# Substitutions in a minibinder against a Marinimicrobia thioesterase

The target is a thioesterase from a Marinimicrobia bacterium.

Target sequence: MKSKYSNRNDFDFWSKISTRWIDMDGLRHINHAAYLSYMETARLNFYKDLGYGMHRWDQEISTILVSMKVEYLEQASHPAHFDVGQRISRVGNKSFDILTAIFKEGENALILQAKFIMVTYDYRNNRSIPVPENFQEHCNIS

Starting binder sequence: MTRAEIADEIGRHFDEFLAEELEEAGDNPGTYERTVETEAFRMRFRLLPDGSYRLEVIFRVKAPQ

All structures and binding outcomes described here are computational predictions, not measurements.

## F14M and F59D

This mutant replaces binder Phe14, in the helix, with methionine and Phe59, in the third strand, with aspartate. The starting design cannot be placed reliably on the target, so neither phenylalanine has assignable contacts.

The predicted effect is negative, and the starting design is retained. The mutant also lacks a reliable placement, leaving no contacts to explain the result.

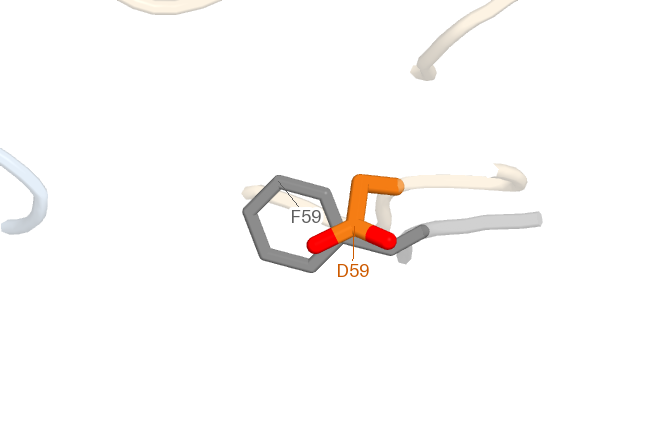
F59D, with the old binder overlaid on the new pose and no target residue near enough to draw; close-ups show old side chains in gray, new ones in orange and target residues in blue. In every panel, a dashed line is a polar contact in that particular model; some don't hold up in repeat predictions, and the text doesn't count them.

## Y53Q

Binder Tyr53, a third-strand residue with no assignable contacts, becomes glutamine.

The substitution is predicted to be highly advantageous, and the mutant becomes the best design so far. The binder now adopts a defined pose, with Gln53 hydrogen-bonding to target His32 and pairing its backbone with that of target Tyr72. A slim, flexible amide probably fits where the aromatic ring does not, allowing the binder and target strands to meet.

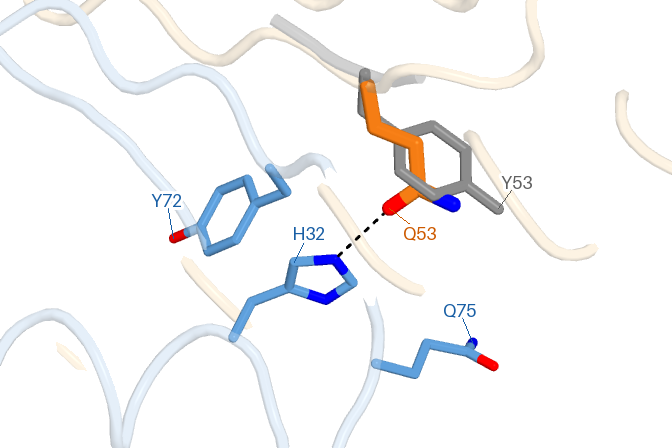
Y53Q with target His32, Tyr72 and Gln75.

## D8I and F14Y

In the binder helix, Asp8 becomes isoleucine and Phe14 becomes tyrosine. Asp8 only grazes target Ala33, whereas Phe14 rests against target His32 and Tyr72.

The pair is predicted to be severely damaging and is not kept. Ile8 has no persistent partner, and Tyr14 hydrogen-bonds to target His32 but leaves Tyr72. The binder shifts, losing contacts from its Arg3, Ala7 and Asp15 to target Glu40, Leu36 and His32, respectively. The added hydroxyl may displace the helix, although Ile8 could also contribute.

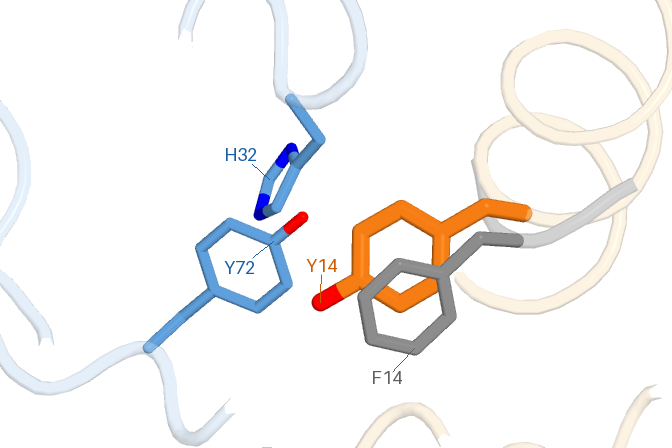
F14Y with target His32 and Tyr72.

## R54Y and F59L

Tyrosine replaces binder Arg54, which forms a salt bridge with target Glu71 while lying near the like-charged target Lys4. Leucine replaces binder Phe59, which covers the target strand from Leu65 through Met68.

The predicted effect is strongly negative, so both original residues stay. Tyr54 touches target Glu71 without the charge pairing. Leu59 keeps the backbone hydrogen bond to target Val66 but no longer reaches Ser67 or Met68, and binder Ala7 loses target Leu36. The missing salt bridge, the reduced packing or both could be responsible.

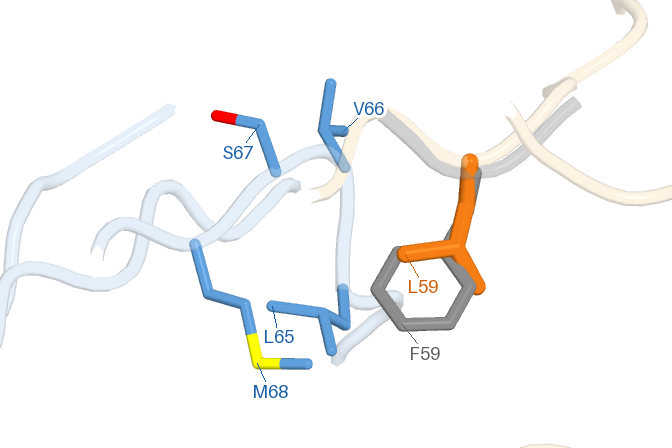
F59L with target Leu65, Val66, Ser67 and Met68.

## D15S

Binder Asp15, which hydrogen-bonds from the helix to target His32, is changed to serine.

This substitution is predicted to be damaging and is dropped. Ser15 makes no lasting contact, and binder Ala7 comes away from target Leu36. Serine is probably too short to maintain a histidine bond that helps seat the helix.

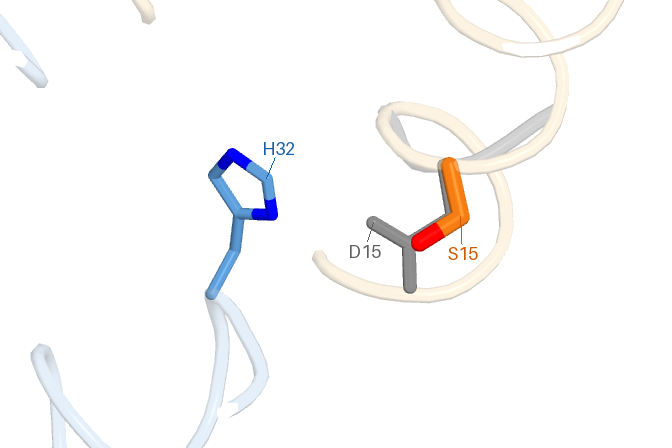
D15S with target His32.

## L18F and I58A

Binder Leu18, in marginal contact with target His32, becomes phenylalanine. Binder Ile58, which brushes target Val66 and Ser67, becomes alanine.

Together they have a strongly negative predicted effect, and neither is retained. Phe18 finds no stable partner, while Ala58 remains peripheral. Binder Leu55 gains packing against target Val70, but binder Ala7 loses target Leu36 and binder Asp15 loses its bond to target His32. The larger ring may disturb the helix, or alanine may weaken a strand better served by β-branched isoleucine.

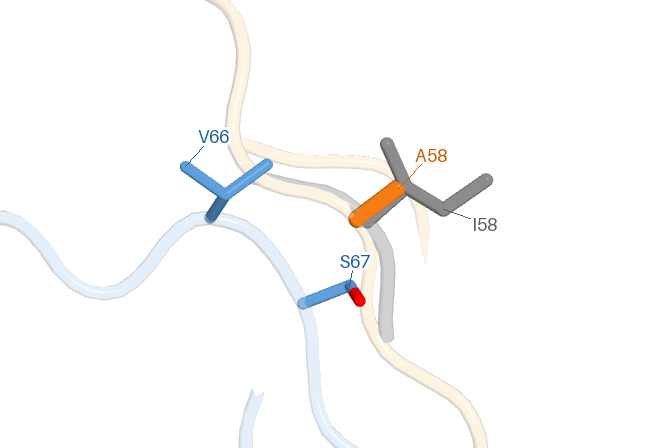
I58A with target Val66 and Ser67.

## R3G

Glycine replaces binder Arg3, near the start of the helix. The arginine lies against target Glu40 and forms a salt bridge with it, but is also close to target Arg43.

The change is predicted to be tolerated, with no clear gain, so Arg3 stays. Gly3 hardly reaches target Glu40. Losing the attraction may be offset by relief of the repulsion between the arginines.

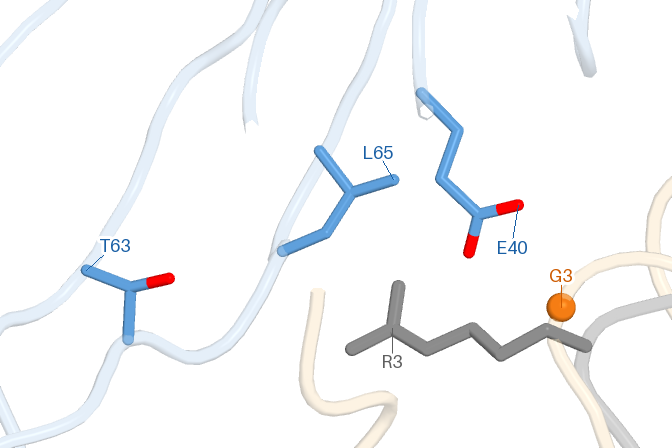
R3G with target Glu40, Thr63 and Leu65.

## A7L and F14A

Binder Ala7, which contacts target Leu36, is enlarged to leucine. Binder Phe14, which lies against target His32 and Tyr72, is reduced to alanine.

The predicted effect is strongly positive, and both substitutions join Y53Q in the best design so far. Leu7 reaches target Met68 as well as Leu36, while Ala14 still touches target His32. Binder Arg3 and Asp15 gain hydrogen bonds to the target backbone at Thr63 and His32, respectively, although Asp15 also approaches the like-charged target Asp25. Redistributing bulk plausibly lets the helix settle more closely, but the contributions of the two substitutions cannot be separated.

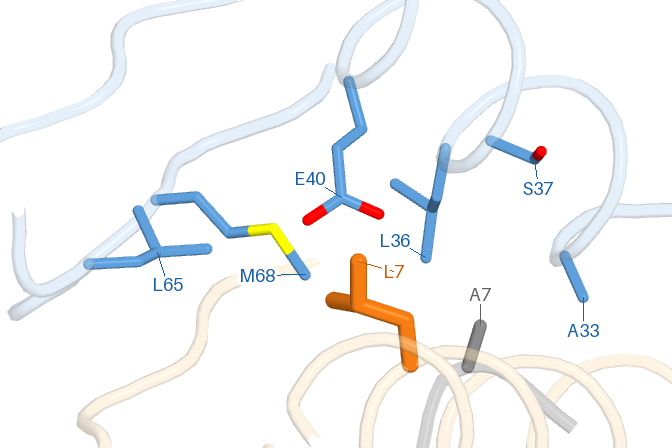
A7L with target Ala33, Leu36, Ser37, Glu40, Leu65 and Met68.

## Q53N and L55G

Binder Gln53 is shortened to asparagine, and Leu55 becomes glycine. Gln53 hydrogen-bonds to target His32, and both touches and pairs backbones with target Tyr72. Leu55 sits against target Leu36 and Tyr72 and pairs backbones with target Val70.

The mutant is predicted to be highly damaging and is set aside. It can no longer be positioned with confidence. Asparagine may fall short of the histidine, while glycine removes a hydrophobic side chain and makes the strand more flexible; either could undo the pairing.

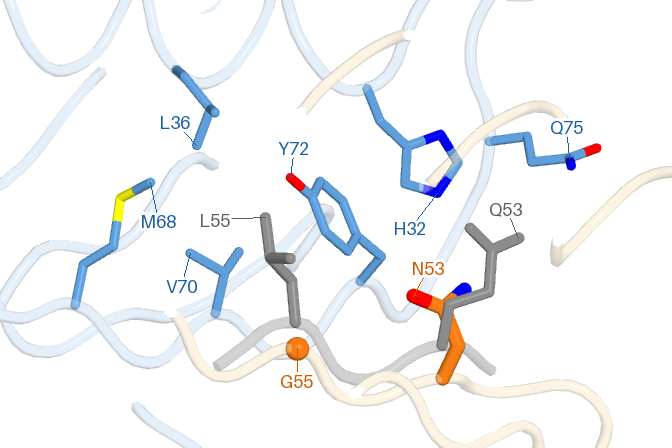
Q53N and L55G with target His32, Leu36, Met68, Val70, Tyr72 and Gln75.

## D8N and L55F

Asparagine replaces binder Asp8, which skims target Ala33. Phenylalanine replaces binder Leu55, whose side chain meets target Leu36 and Tyr72.

A large negative effect is predicted, leaving the best design so far unchanged. Asn8 remains marginal, and Phe55 contacts target Leu36, Met68 and Val70 but not Tyr72. Binder Glu56 gains target Lys69, whereas binder Arg3, Leu7 and Ser52 lose contacts with target Thr63, Met68 and Leu73, respectively. The ring may compete with Leu7 for space, though an effect of Asn8 is not excluded.

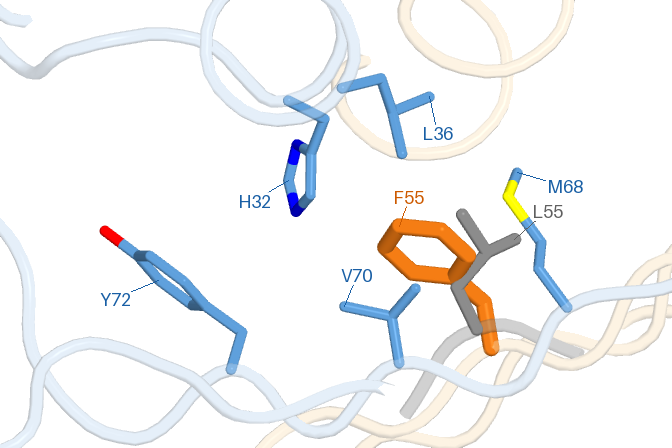
L55F with target His32, Leu36, Met68, Val70 and Tyr72.

## L7F

Binder Leu7, nestled against target Leu36 and Met68, becomes phenylalanine.

The predicted effect is roughly neutral, and leucine is kept. Phe7 contacts target Leu36, Glu40 and Leu65. However, neither it nor binder Ile10 now packs against target Met68, and binder Arg3 loses its bond to target Thr63. The position seems to accommodate a larger hydrophobic group by trading contacts.

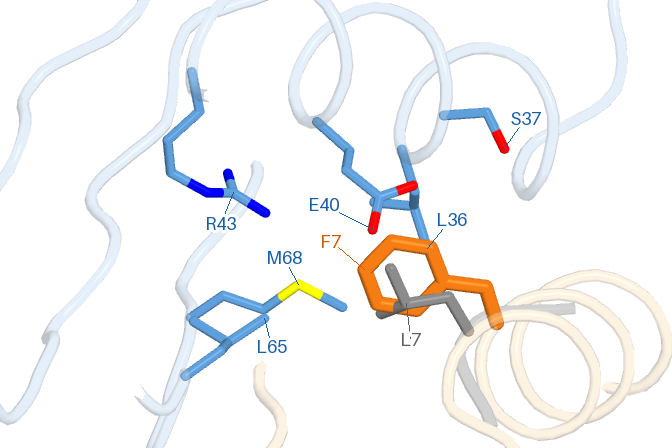
L7F with target Leu36, Ser37, Glu40, Arg43, Leu65 and Met68.

## F59V

Valine replaces binder Phe59, whose contacts span target Leu65 through Met68.

This single substitution is predicted to be severely damaging, and Phe59 stays. Val59 preserves the backbone bond to target Val66 but gives up Ser67 and Met68. Binder Leu55 gains target Val70, yet binder Leu7 loses target Leu36 and Met68, and binder Lys62 loses target Ile64. Since valine suits strands well, the likely deficit is the ring's reach, consistent with the earlier mutants carrying leucine or aspartate here.

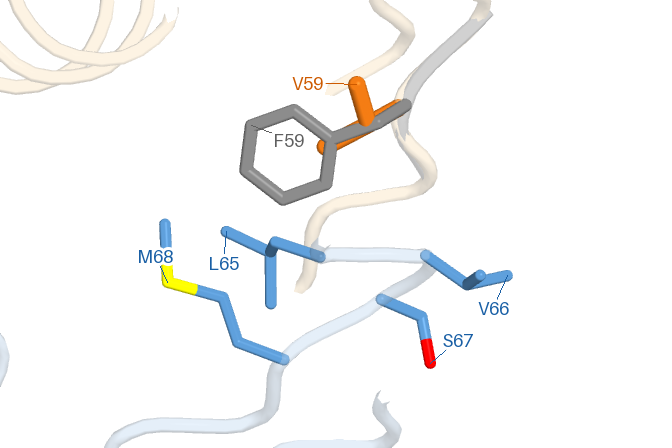
F59V with target Leu65, Val66, Ser67 and Met68.

## G11W and P64W

Tryptophan replaces both Gly11 in the binder helix and Pro64 in its terminal loop. Gly11 lightly touches target His32 and Ala33, and Pro64 grazes target Tyr123.

The predicted effect is strongly negative, and the pair is discarded. Trp11 presses against target His32, Ala33, Leu36 and Tyr72, while Trp64 only brushes target Glu40 and Tyr123. The pose moves: the binder strand gains contacts with target Ser67 and Lys69, but binder Leu7 loses its hydrophobic partners and Arg3 its bond to target Thr63. Trp11 may wedge the helix out of position, although it is not tested alone.

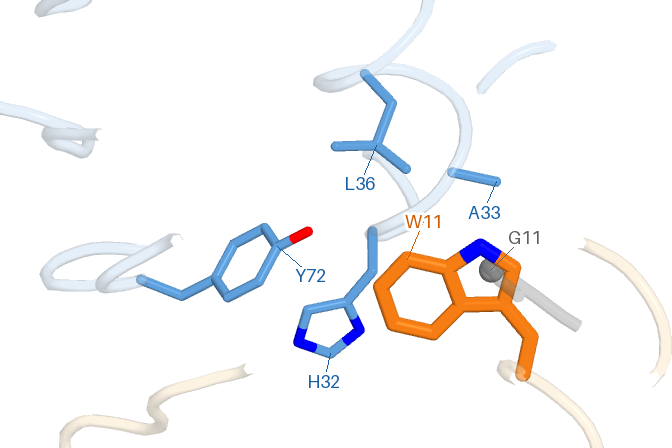
G11W with target His32, Ala33, Leu36 and Tyr72.

## R3F and L55F

Binder Arg3 and Leu55 both become phenylalanine. Arg3 contacts target Glu40 and Leu65 and bonds to the target backbone at Thr63; Leu55 rests on target Leu36 and Tyr72.

The combination is predicted to be highly damaging and is not carried forward. Phe3 retains the packing without the hydrogen bond. Phe55 adds target Met68 and Val70, and the binder tail gains hydrogen bonds to target Leu65 and Arg43. Binder Leu7 loses target Met68, as in the other Phe55 mutant. This recurrence suggests crowding by the ring, though neither mutant isolates it.

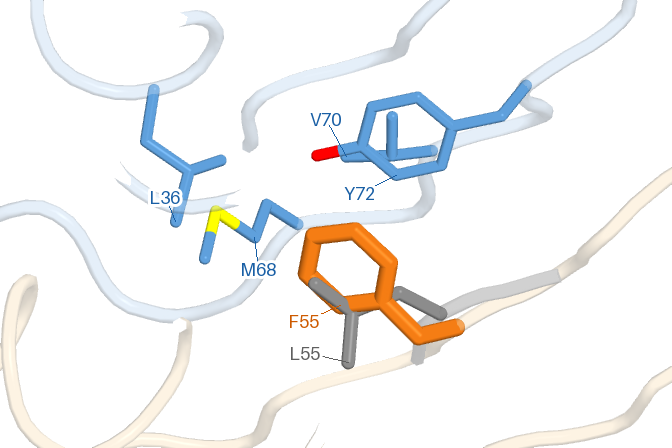
L55F with target Leu36, Met68, Val70 and Tyr72.

## D8Q and E21L

In the binder helix, Asp8 becomes glutamine and Glu21 becomes leucine. Asp8 just reaches target Ala33, and Glu21 has no consistent target contact.

The pair is predicted to be advantageous and enters the best design so far. Gln8 hydrogen-bonds to target Ser37, binder Arg3 gains packing against target Ile64, and Leu21 remains without a partner. Glutamine's length may allow a bond that aspartate and asparagine miss and isoleucine's side chain cannot form. Leu21 could also contribute through the binder's own fold.

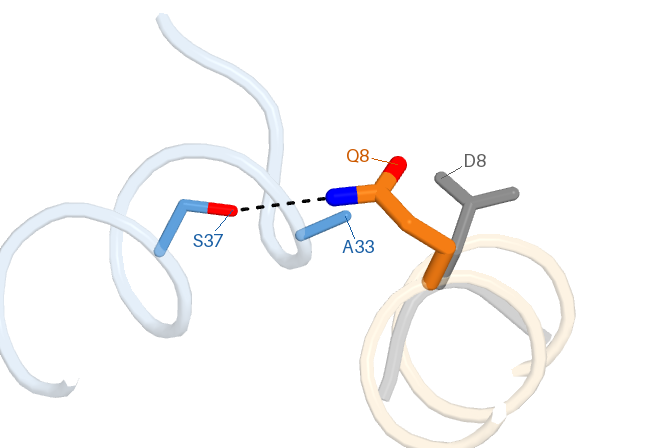
D8Q with target Ala33 and Ser37.

## A4K

Lysine replaces binder Ala4, a helix residue in slight contact with target Glu40.

The substitution is predicted to be tolerated without benefit, so alanine is retained. Lys4 forms no persistent contact despite the nearby acid, and binder Gln8 loses its bond to target Ser37. That this loss costs so little suggests the bond is not essential.

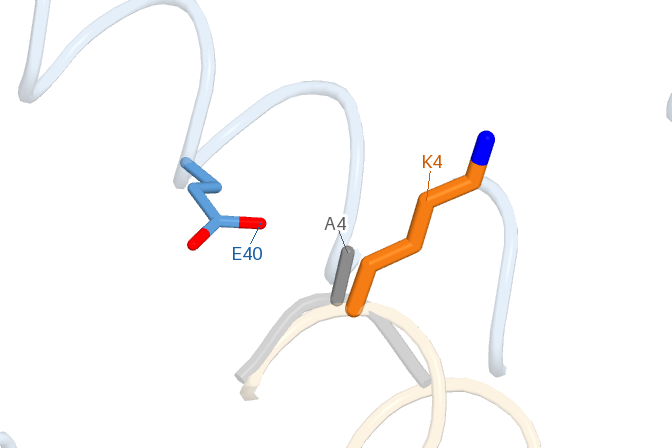
A4K with target Glu40.

## Final design: A7L, D8Q, F14A, E21L and Y53Q

The best design overall carries these five substitutions. Their combined predicted effect relative to the start is strongly positive, and the interface is modelled with confidence.

Final binder sequence: MTRAEILQEIGRHADEFLAELLEEAGDNPGTYERTVETEAFRMRFRLLPDGSQRLEVIFRVKAPQ

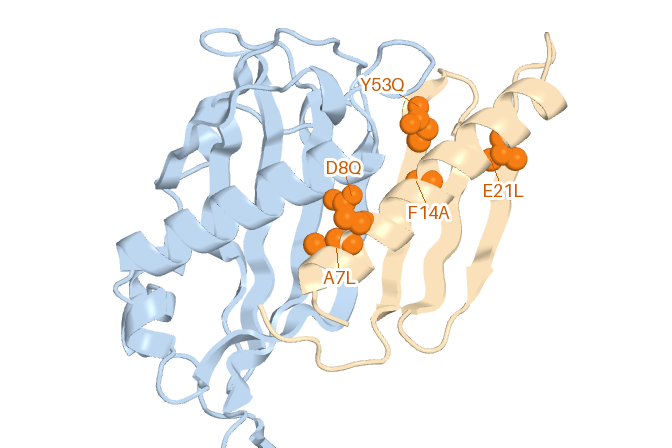
The whole final complex, with the target in pale blue, the binder in pale orange and side chains that differ from the start as orange spheres.

The predictions favor a binder strand that pairs with the target backbone, with binder Gln53, Leu55, Val57 and Phe59 opposite target Tyr72, Val70, Met68 and Val66, respectively. Single substitutions give the clearest support to glutamine at binder position 53, bonding to target His32, and to phenylalanine at 59, covering target Leu65 through Met68. Paired substitutions suggest, less firmly, keeping a medium-sized aliphatic residue at binder position 55 and a positive charge at 54 beside target Glu71.

On the binder helix, the predictions favor leucine or phenylalanine at position 7, facing the hydrophobic surface around target Leu36 and Met68, and aspartate at 15 for bonding to target His32. Small residues at binder positions 11 and 14 and glutamine at 8 also appear preferable, though each is assessed only alongside another change. Binder positions 3 and 4 seem more permissive.

The models disfavor shortening binder Phe59 or Asp15 and restoring tyrosine at 53. Mutants with glycine at 55, or with added aromatic bulk at 11, 14 or 55, also fare poorly. Extra local contacts appear to be of little value when they unseat the helix.